Target, a bacterial CHC2-type zinc finger domain-containing protein: MARIPEQEIERLKAEVSLQRLVEAKGVTLARQGKDWLGCCPFHADRTPSLVVSPGKNLWYCLGACATGGTVIDWVMKAERVSFRHAVELLRNDAPLTGPVVRQATVPKLAAPVGAGQSDHRRRGRR

Starting nanobody (VHH): QVQLQESGGGLVQAGGSLRLSCATSTHISDDDLMAWFRQAPGKEREFVAVLLVSGDITDYANSVKNRFTISRDNAKNTVYLQMNSLKPEDTAVYYCAAQKFTSSSLSFDDAANWGQGTQVTVSS

This is the structural model for those sequences.
């Protein structure tokens, strides 16, 4: 019920590696310059159209989806959950090595998660 | 706001080639997504090709794959669409579009800047 602090949202966007989440979803990524390319899991196309930018920590599906976003947007789409539920999933995915690891893979997010109890979508995640 | 100007359209026989140009009013940067769309009369606008400038990563509609090539020349602030083996079904107005790859990125329909279009007509 309480609004998620903006500081927490910014922390997740900065510290959770999108590339590792994408790989944990089973997407094989191949390097293309500064970015990585793979087949988008969100549409039925075998052409590599998903771009993952580690430097920006952003993703974008070229062509068919023509959309992208942050790690939060990825989890919302990949797990079909609300913004609040996506944030909760990312919060609970602490690094296996103890300290906050910006590049660590978070295996807990690779597993399917049931529907969130709230469909409140926070488009104002600024 | 980037301004986009297409050129290079015209009438061509089936099997022929054309190169479209899209001049941009600003420098083409690594954060740019550049695209071509087309619209035939009575049809919805459809995706043709897209280029992410960083790494020159491209994608194409299945109907044009292996016939069309998107490219860029940053020194000229220009994006190109090379169209080979043209078919009558390629007849359309072709539009250039530009969008930034940022944390607030949206679909091309919502966030892109569009040119005014250039007509391509492919005769049988």
């Amino acid at each position: 019920m309480a609004r998620i602090p903006e500081q927490e949202i910014e922390r997740l966007k900065a510290e959770v590696s999108l590339q590792r989440l994408v790989e944990a979803k089973g997407v094989t990524l191949a390097r293309q310059g500064k970015d990585w390319l793979g087949c988008c899991p969100f549409h039925a196309d075998r052409t590599p159209s998903l771009v993952v930018s580690p430097g920006k920590n952003l993703w974008y599906c070229l062509g068919a989806c023509a959309t992208g976003g942050t790690v939060i947007d990825w989890v919302m789409k990949a797990e079909r959950v609300s913004f609040r539920h996506a944030v909760e999933l990312l919060r609970n995915d602490a690094p296996l090595t103890g300290p906050v690891v910006r590049q660590a893979t978070v295996p807990k997010l690779a597993a399917p998660v049931g529907a969130g109890q709230s469909d409140h979508r926070r488009r104002g995640r600024r | 706001q980037v301004q986009l100007q297409e050129s290079g359209g015209g009438l061509v026989q089936a099997g022929g080639s054309l190169r479209l140009s899209c001049a941009t009013s600003t420098h083409i940067s690594d954060d740019d997504l550049m695209a071509w769309f087309r619209q035939a009369p009575g049809k919805e606008r459809e995706f043709v090709a897209v280029l992410l400038v960083s790494g020159d990563i491209t994608d194409y509609a299945n109907s044009v794959k292996n016939r069309f090539t998107i490219s860029r020349d940053n020194a000229k602030n220009t994006v190109y669409l090379q169209m080979n083996s043209l078919k009558p079904e390629d007849t359309a107005v072709y539009y250039c579009a530009a969008q930034k790859f940022t944390s607030s990125s949206l679909s091309f329909d919502d966030a892109a800047n569009w040119g005014q279009g250039t007509q391509v007509t492919v005769s049988s």

The site was a stretch of target strands and loops, with Val51, Leu58, Trp59, Tyr60 and Leu62 offering nonpolar surface and Lys34, Asp35, Asp45 and Lys56 supplying charge. The nanobody met it with all three CDR loops and a little framework. Numbering is sequential along each chain, not by an antibody scheme. All structures and outcomes here were predicted by computation, and none was checked in the lab.

## Trial 1: positions 55 and 106

Together, p.Gly55Ser and p.Leu106Asn gave a better predicted binder and were kept. In CDR2, Gly55 had only grazed target Gln32, whereas serine hydrogen-bonded to target Asp35 and the backbones of Gln32 and Asp35. In CDR3, Asn106 made a backbone hydrogen bond to target Tyr60, which leucine had merely brushed. Either substitution could have helped.

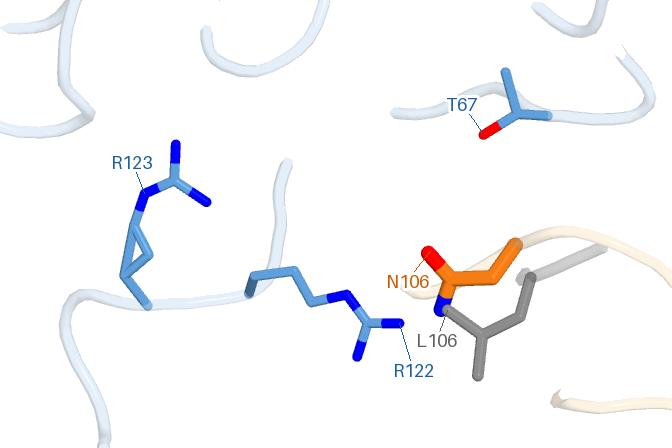
Binder p.Leu106Asn near target Thr67, Arg122 and Arg123, with the old side chain gray, the new one orange and the target blue. In every panel, a dashed line is a polar contact in that particular model; the description keeps to bonds found in a majority of the models.

## Trial 2: positions 33, 55 and 59

Combining p.Leu33Trp, p.Ser55Val and p.Asp59Val produced a far poorer predicted binder than the running best. No reliable pose emerged. Valine lacks Ser55's hydroxyl, but changes to the packing of Leu33 on target Tyr60, or Asp59 on target Leu62, could also have been responsible.

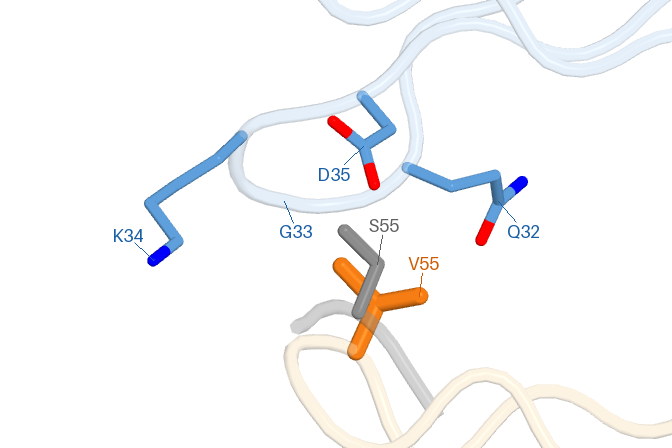
Binder p.Ser55Val beside target Gln32, Gly33, Lys34 and Asp35.

## Trial 3: position 99

With p.Gln99Val, predicted binding was about the same, so glutamine stayed. By now this CDR3 residue scarcely reached target Tyr60, and valine made no consistent contact, suggesting there was little to lose.

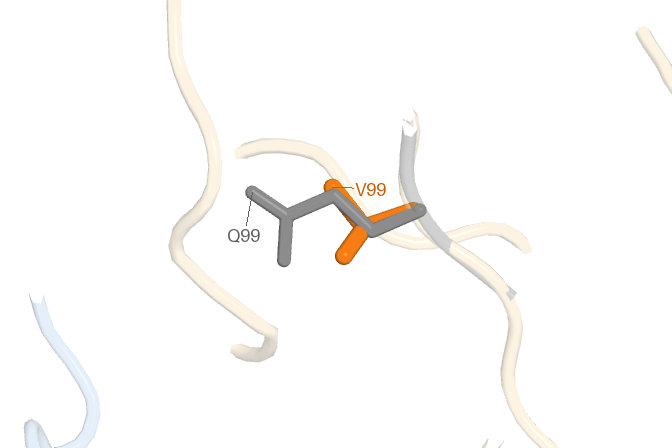
Binder p.Gln99Val, old binder overlaid on the new pose, with no target residue close enough to draw.

## Trial 4: position 101

A better predicted binder came from p.Phe101Trp, which joined the running best. In CDR3, phenylalanine had lain against target Ser53, Lys56, Leu58, Trp59 and Tyr60. Tryptophan kept these and reached Val51, its larger ring probably covering this partly nonpolar surface more fully.

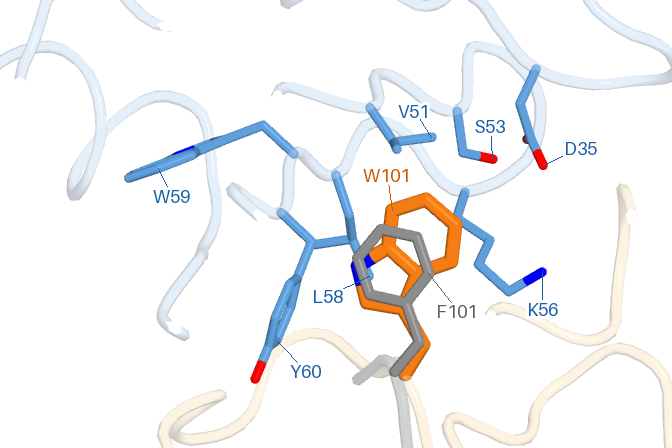
Binder p.Phe101Trp among target Val51, Ser53, Lys56, Leu58, Trp59 and Tyr60.

## Trial 5: positions 107 and 109

The pair p.Ser107Asn and p.Asp109Arg left a comparable predicted binder and was not retained. Both CDR3 positions remained peripheral, Asn107 skimming target Ala66 and Thr67, and Arg109 target Ala64. Binder Phe108 gained packing and a backbone hydrogen bond with target Ala66, without evident benefit.

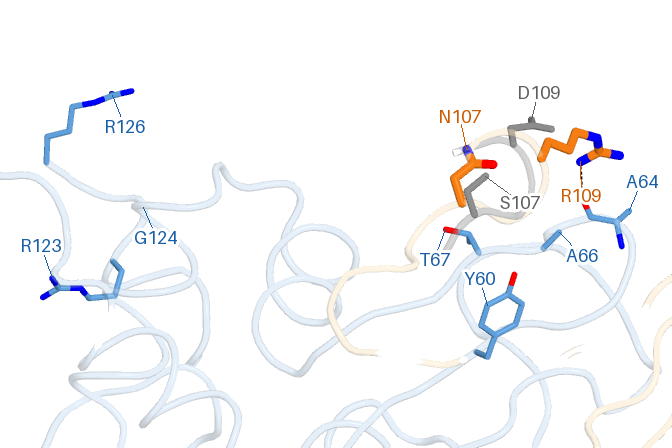
Binder p.Ser107Asn and p.Asp109Arg near target Tyr60, Ala64, Ala66 and Thr67.

## Trial 6: positions 31 and 54

Predicted binding hardly changed with p.Asp31Gly and p.Ser54Thr, and neither was adopted. Threonine preserved serine's hydrogen bond to target Asp35. CDR1 lost its salt bridges, from Asp31 to target Lys56 and Asp30 to target Lys34, while binder Trp101 gained a backbone hydrogen bond to Lys56. The bridges therefore seemed dispensable here.

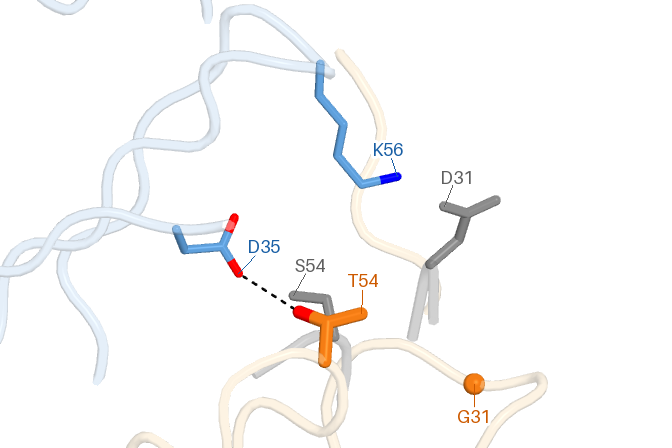
Binder p.Ser54Thr and p.Asp31Gly with target Asp35 and Lys56.

## Trial 7: positions 33, 103 and 109

The variant carrying p.Leu33Val, p.Ser103Thr and p.Asp109Glu was a much poorer predicted binder. The pose moved, yet Val33 still touched target Tyr60, Thr103 settled against target Thr70, and position 109 still had no stable partner. These contacts did not explain the drop.

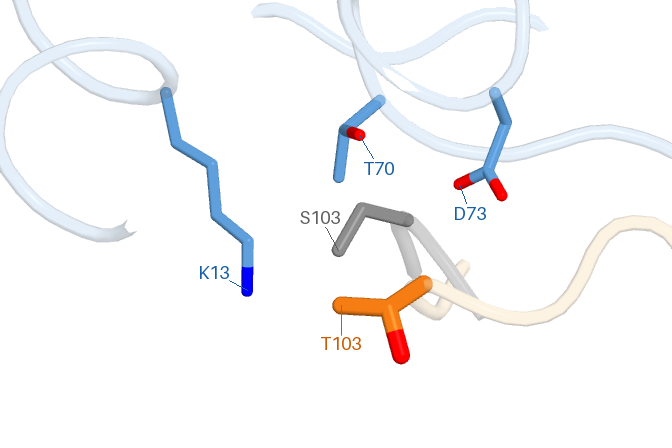
Binder p.Ser103Thr near target Lys13, Thr70 and Asp73, old binder overlaid on the new pose.

## Trial 8: position 101

On its own, p.Trp101Glu made a far poorer predicted binder. No dependable pose remained. Glutamate presumably could not replace the ring's broad contact with target Val51, Leu58, Trp59 and Tyr60, and burying a charge there would be costly.

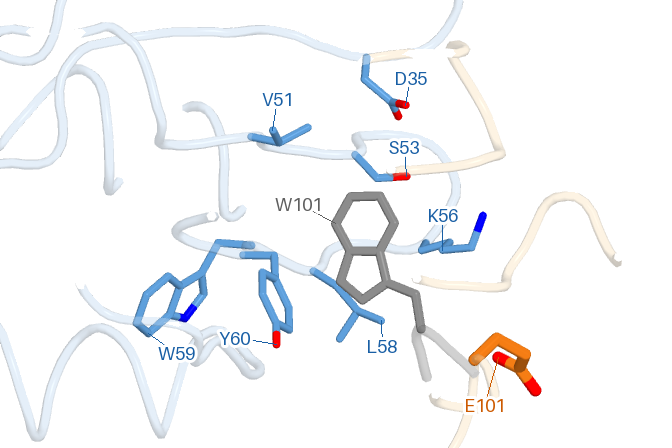
Binder p.Trp101Glu overlaid on the earlier pose, among target Val51, Leu58, Trp59 and Tyr60.

## Trial 9: position 54

The substitution p.Ser54Lys yielded a poorer predicted binder. Lysine turned the hydrogen bond with target Asp35 into a salt bridge, but also lay against the like-charged target Lys34. Binder Ser55 lost its bond to the target Gln32 backbone, and binder Asp30 its salt bridge. A long, charged side chain apparently disturbed a spot that accommodated serine or threonine.

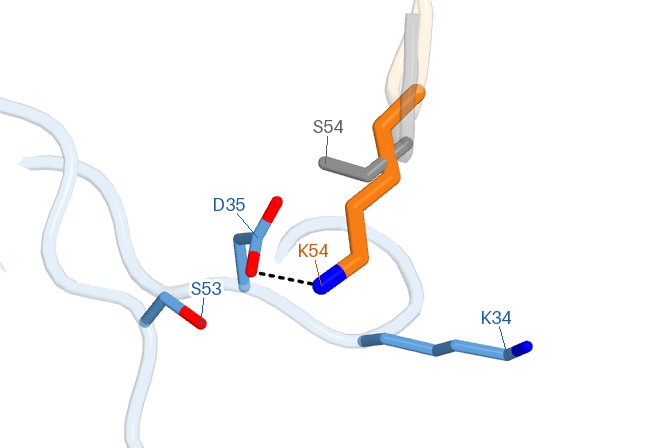
Binder p.Ser54Lys beside target Lys34, Asp35 and Ser53.

## Trial 10: position 110

After p.Asp110Ala, the design was a similar predicted binder, and the running best stood. Neither side chain at this CDR3 position engaged the target consistently.

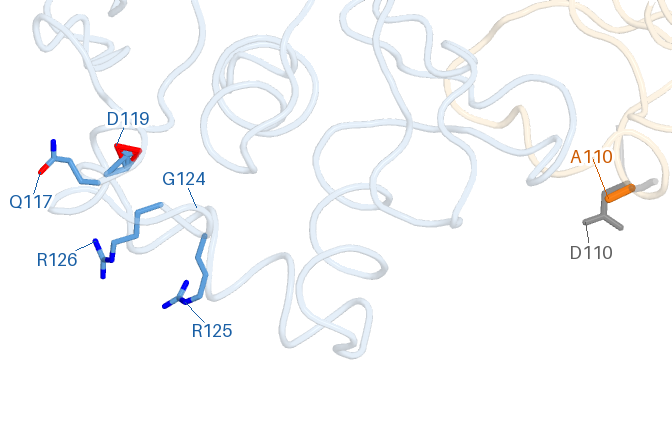
Binder p.Asp110Ala near target Gln117, Asp119, Arg125 and Arg126.

## Trial 11: position 59

Introducing p.Asp59Tyr gave a better predicted binder, which became the running best. This CDR2 aspartate had rested on target Leu62 and, in the starting design, sat near the like-charged target Asp45. Tyrosine hydrogen-bonded to Asp45 and spread across target Thr47, Ser49, Leu62 and Gly63, while binder Phe47 left Gly63. Added packing and a donor in place of a negative charge probably both helped.

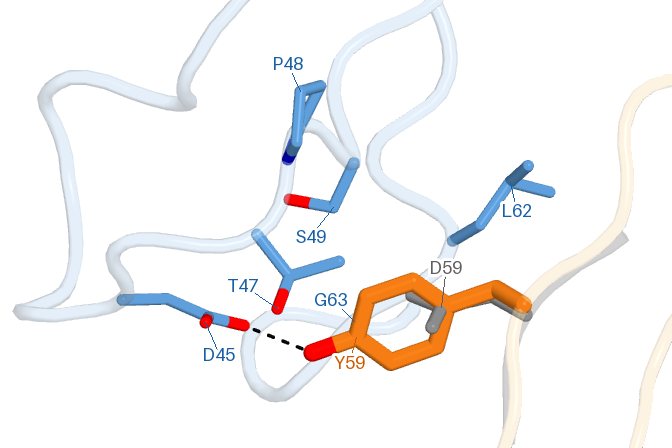
Binder p.Asp59Tyr among target Asp45, Thr47, Ser49, Leu62 and Gly63.

## Trial 12: positions 59 and 106

A poorer predicted binder resulted from p.Tyr59Leu with p.Asn106Tyr. Leucine kept contact with target Ser49 and Leu62 but could not hydrogen-bond to Asp45. In the shifted pose, Tyr106 made backbone bonds to target Thr67 and Gly68 instead of Tyr60, and binder Ser55 lost its bonds to the target backbone. Neither substitution could be blamed alone.

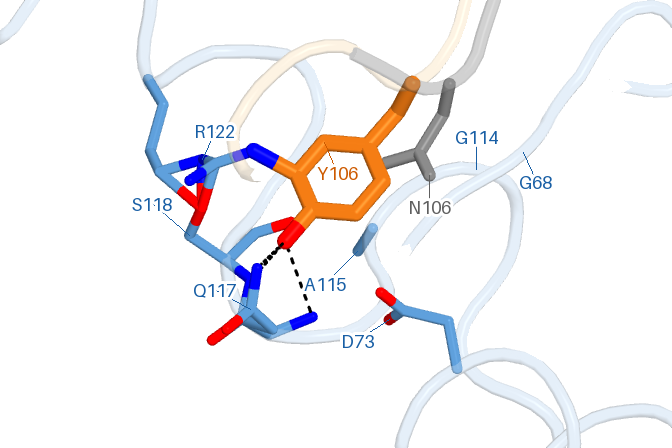
Binder p.Asn106Tyr near target Gly68, Asp73 and Gln117, old binder overlaid on the new pose.

## Trial 13: position 106

The reversion p.Asn106Leu was an equivalent predicted binder, so asparagine remained. The bond to target Tyr60 survived, as it used the binder's backbone. This suggested that Ser55 had supplied most of the gain in trial 1.

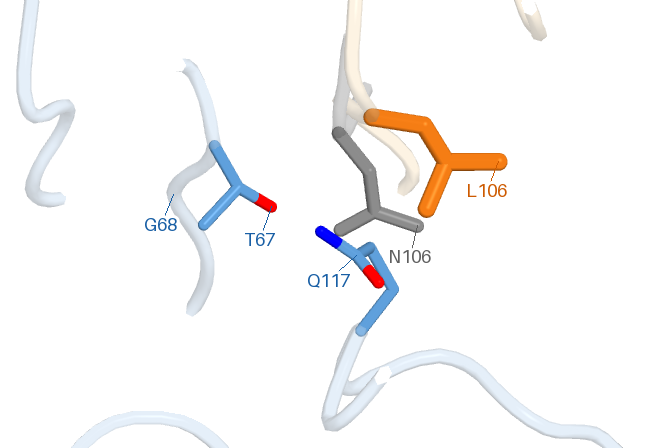
Binder p.Asn106Leu near target Thr67, Gly68 and Gln117.

## Trial 14: positions 57 and 59

Pairing p.Ile57Thr with p.Tyr59Leu made a much poorer predicted binder. The pose changed, and Thr57 traded isoleucine's contacts with target Leu37 and Val51 for a hydrogen bond to Asp35, which binder Ser54 no longer bonded. Leu59 touched only target Leu37. Shrinking both side chains plausibly unseated CDR2.

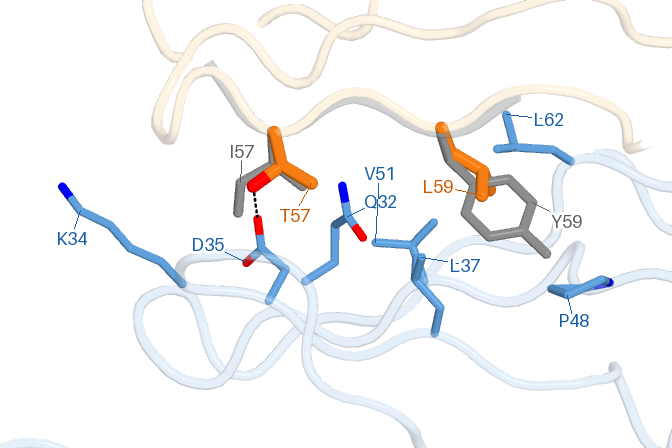
Binder p.Tyr59Leu and p.Ile57Thr near target Asp35, Leu37, Val51 and Leu62, old binder overlaid on the new pose.

## Trial 15: position 55

With p.Ser55Leu alone, the design was a far poorer predicted binder. Leucine leaned on target Gln32 and Asp35, but serine's hydrogen bonds to Asp35 and the backbones of Gln32, Lys34 and Asp35 vanished, and the pose shifted. This target loop seemed to need a small polar partner.

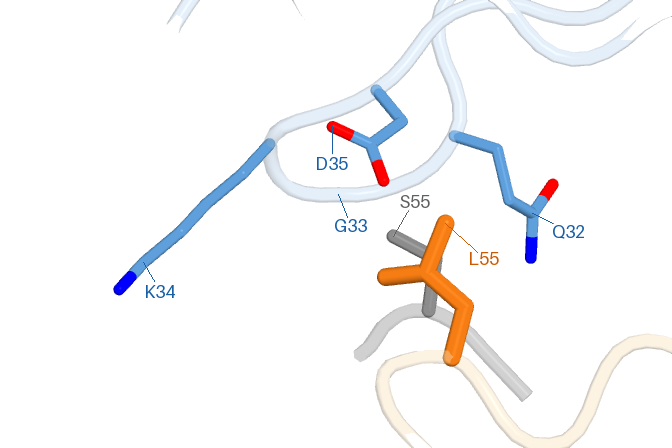
Binder p.Ser55Leu against target Gln32, Gly33, Lys34 and Asp35.

## Trial 16: positions 103, 105 and 108

The CDR3 substitutions p.Ser103Gly, p.Ser105Gln and p.Phe108Trp gave a better predicted binder and were carried forward. All three positions had made only glancing contact, as Gly103 still did. In an adjusted pose, Gln105 packed against target Tyr60, Thr67 and Gly68, forming a backbone-to-backbone hydrogen bond with Gly68. Trp108, whose ring has a donor that phenylalanine lacks, hydrogen-bonded to target Tyr60. These gains may have outweighed lost contacts, including binder Trp101's with target Val51, but no substitution was tested separately.

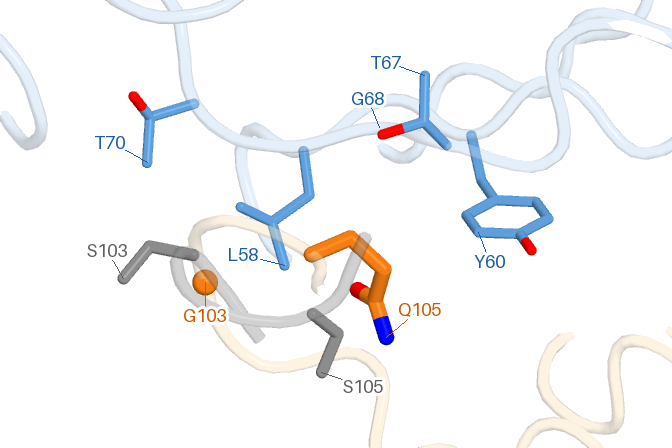
Binder p.Ser105Gln and p.Ser103Gly near target Leu58, Tyr60, Thr67, Gly68 and Thr70, old binder overlaid on the new pose.

## Trial 17: position 57

The design with p.Ile57Tyr was a poorer predicted binder. Tyrosine left isoleucine's partners, target Gln32 and Val51, for Leu37, Leu62 and a hydrogen bond to the Pro48 backbone. The pose moved, and binder Ser55 lost its bonds to the target Gln32 and Lys34 backbones, so the ring probably displaced CDR2.

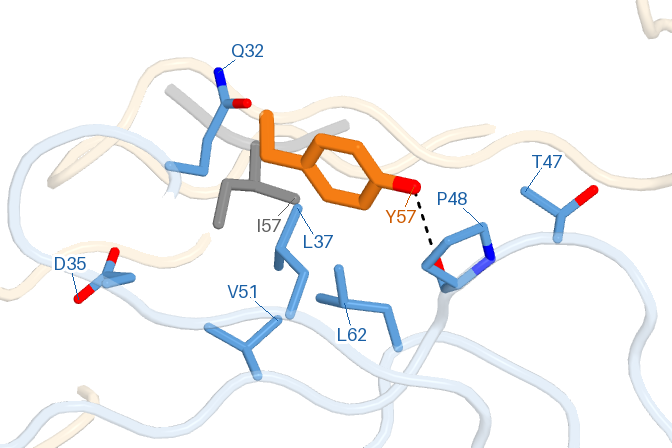
Binder p.Ile57Tyr among target Gln32, Leu37, Pro48, Val51 and Leu62.

## The resulting design

The best design came from trial 16 and was a far better predicted binder than the start, with a confidently modelled interface. It carried p.Gly55Ser, p.Asp59Tyr, p.Phe101Trp, p.Ser103Gly, p.Ser105Gln, p.Leu106Asn and p.Phe108Trp.

Final sequence: QVQLQESGGGLVQAGGSLRLSCATSTHISDDDLMAWFRQAPGKEREFVAVLLVSSDITYYANSVKNRFTISRDNAKNTVYLQMNSLKPEDTAVYYCAAQKWTGSQNSWDDAANWGQGTQVTVSS

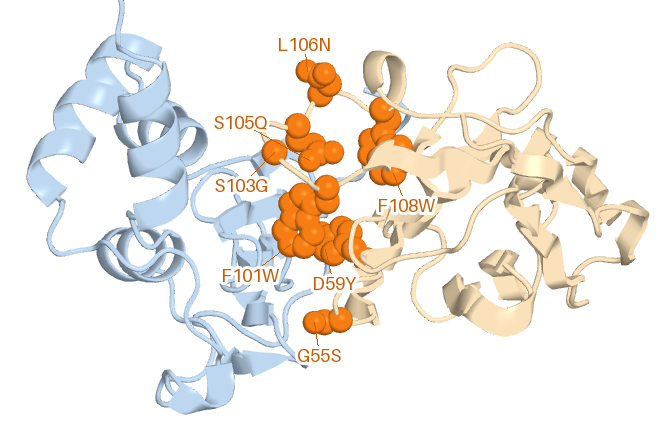
The final complex, target pale blue and binder pale orange, with side chains that differ from the start as orange spheres.

The predictions favored an interface carried by CDR2 and CDR3. Binder position 101 needed a large aromatic, preferably tryptophan, against target Leu58, Trp59 and Tyr60. Position 59 suited tyrosine, which covered target Leu62 and hydrogen-bonded to Asp45. The target's Gln32 to Asp35 stretch called for small hydroxyl side chains, serine at binder position 55 and serine or threonine at 54, with isoleucine at 57 against target Gln32 and Val51. Binder Gln105 and Trp108 were favored around target Tyr60, though only as a group with Gly103.

The predictions argued against glutamate at 101, leucine at 55, lysine at 54 and tyrosine at 57, while leucine at 59 fared badly in both combinations tried. New contacts repeatedly failed to pay when the binder lost Ser55's hydrogen bonds to the target backbone, so the predictions favored preserving them.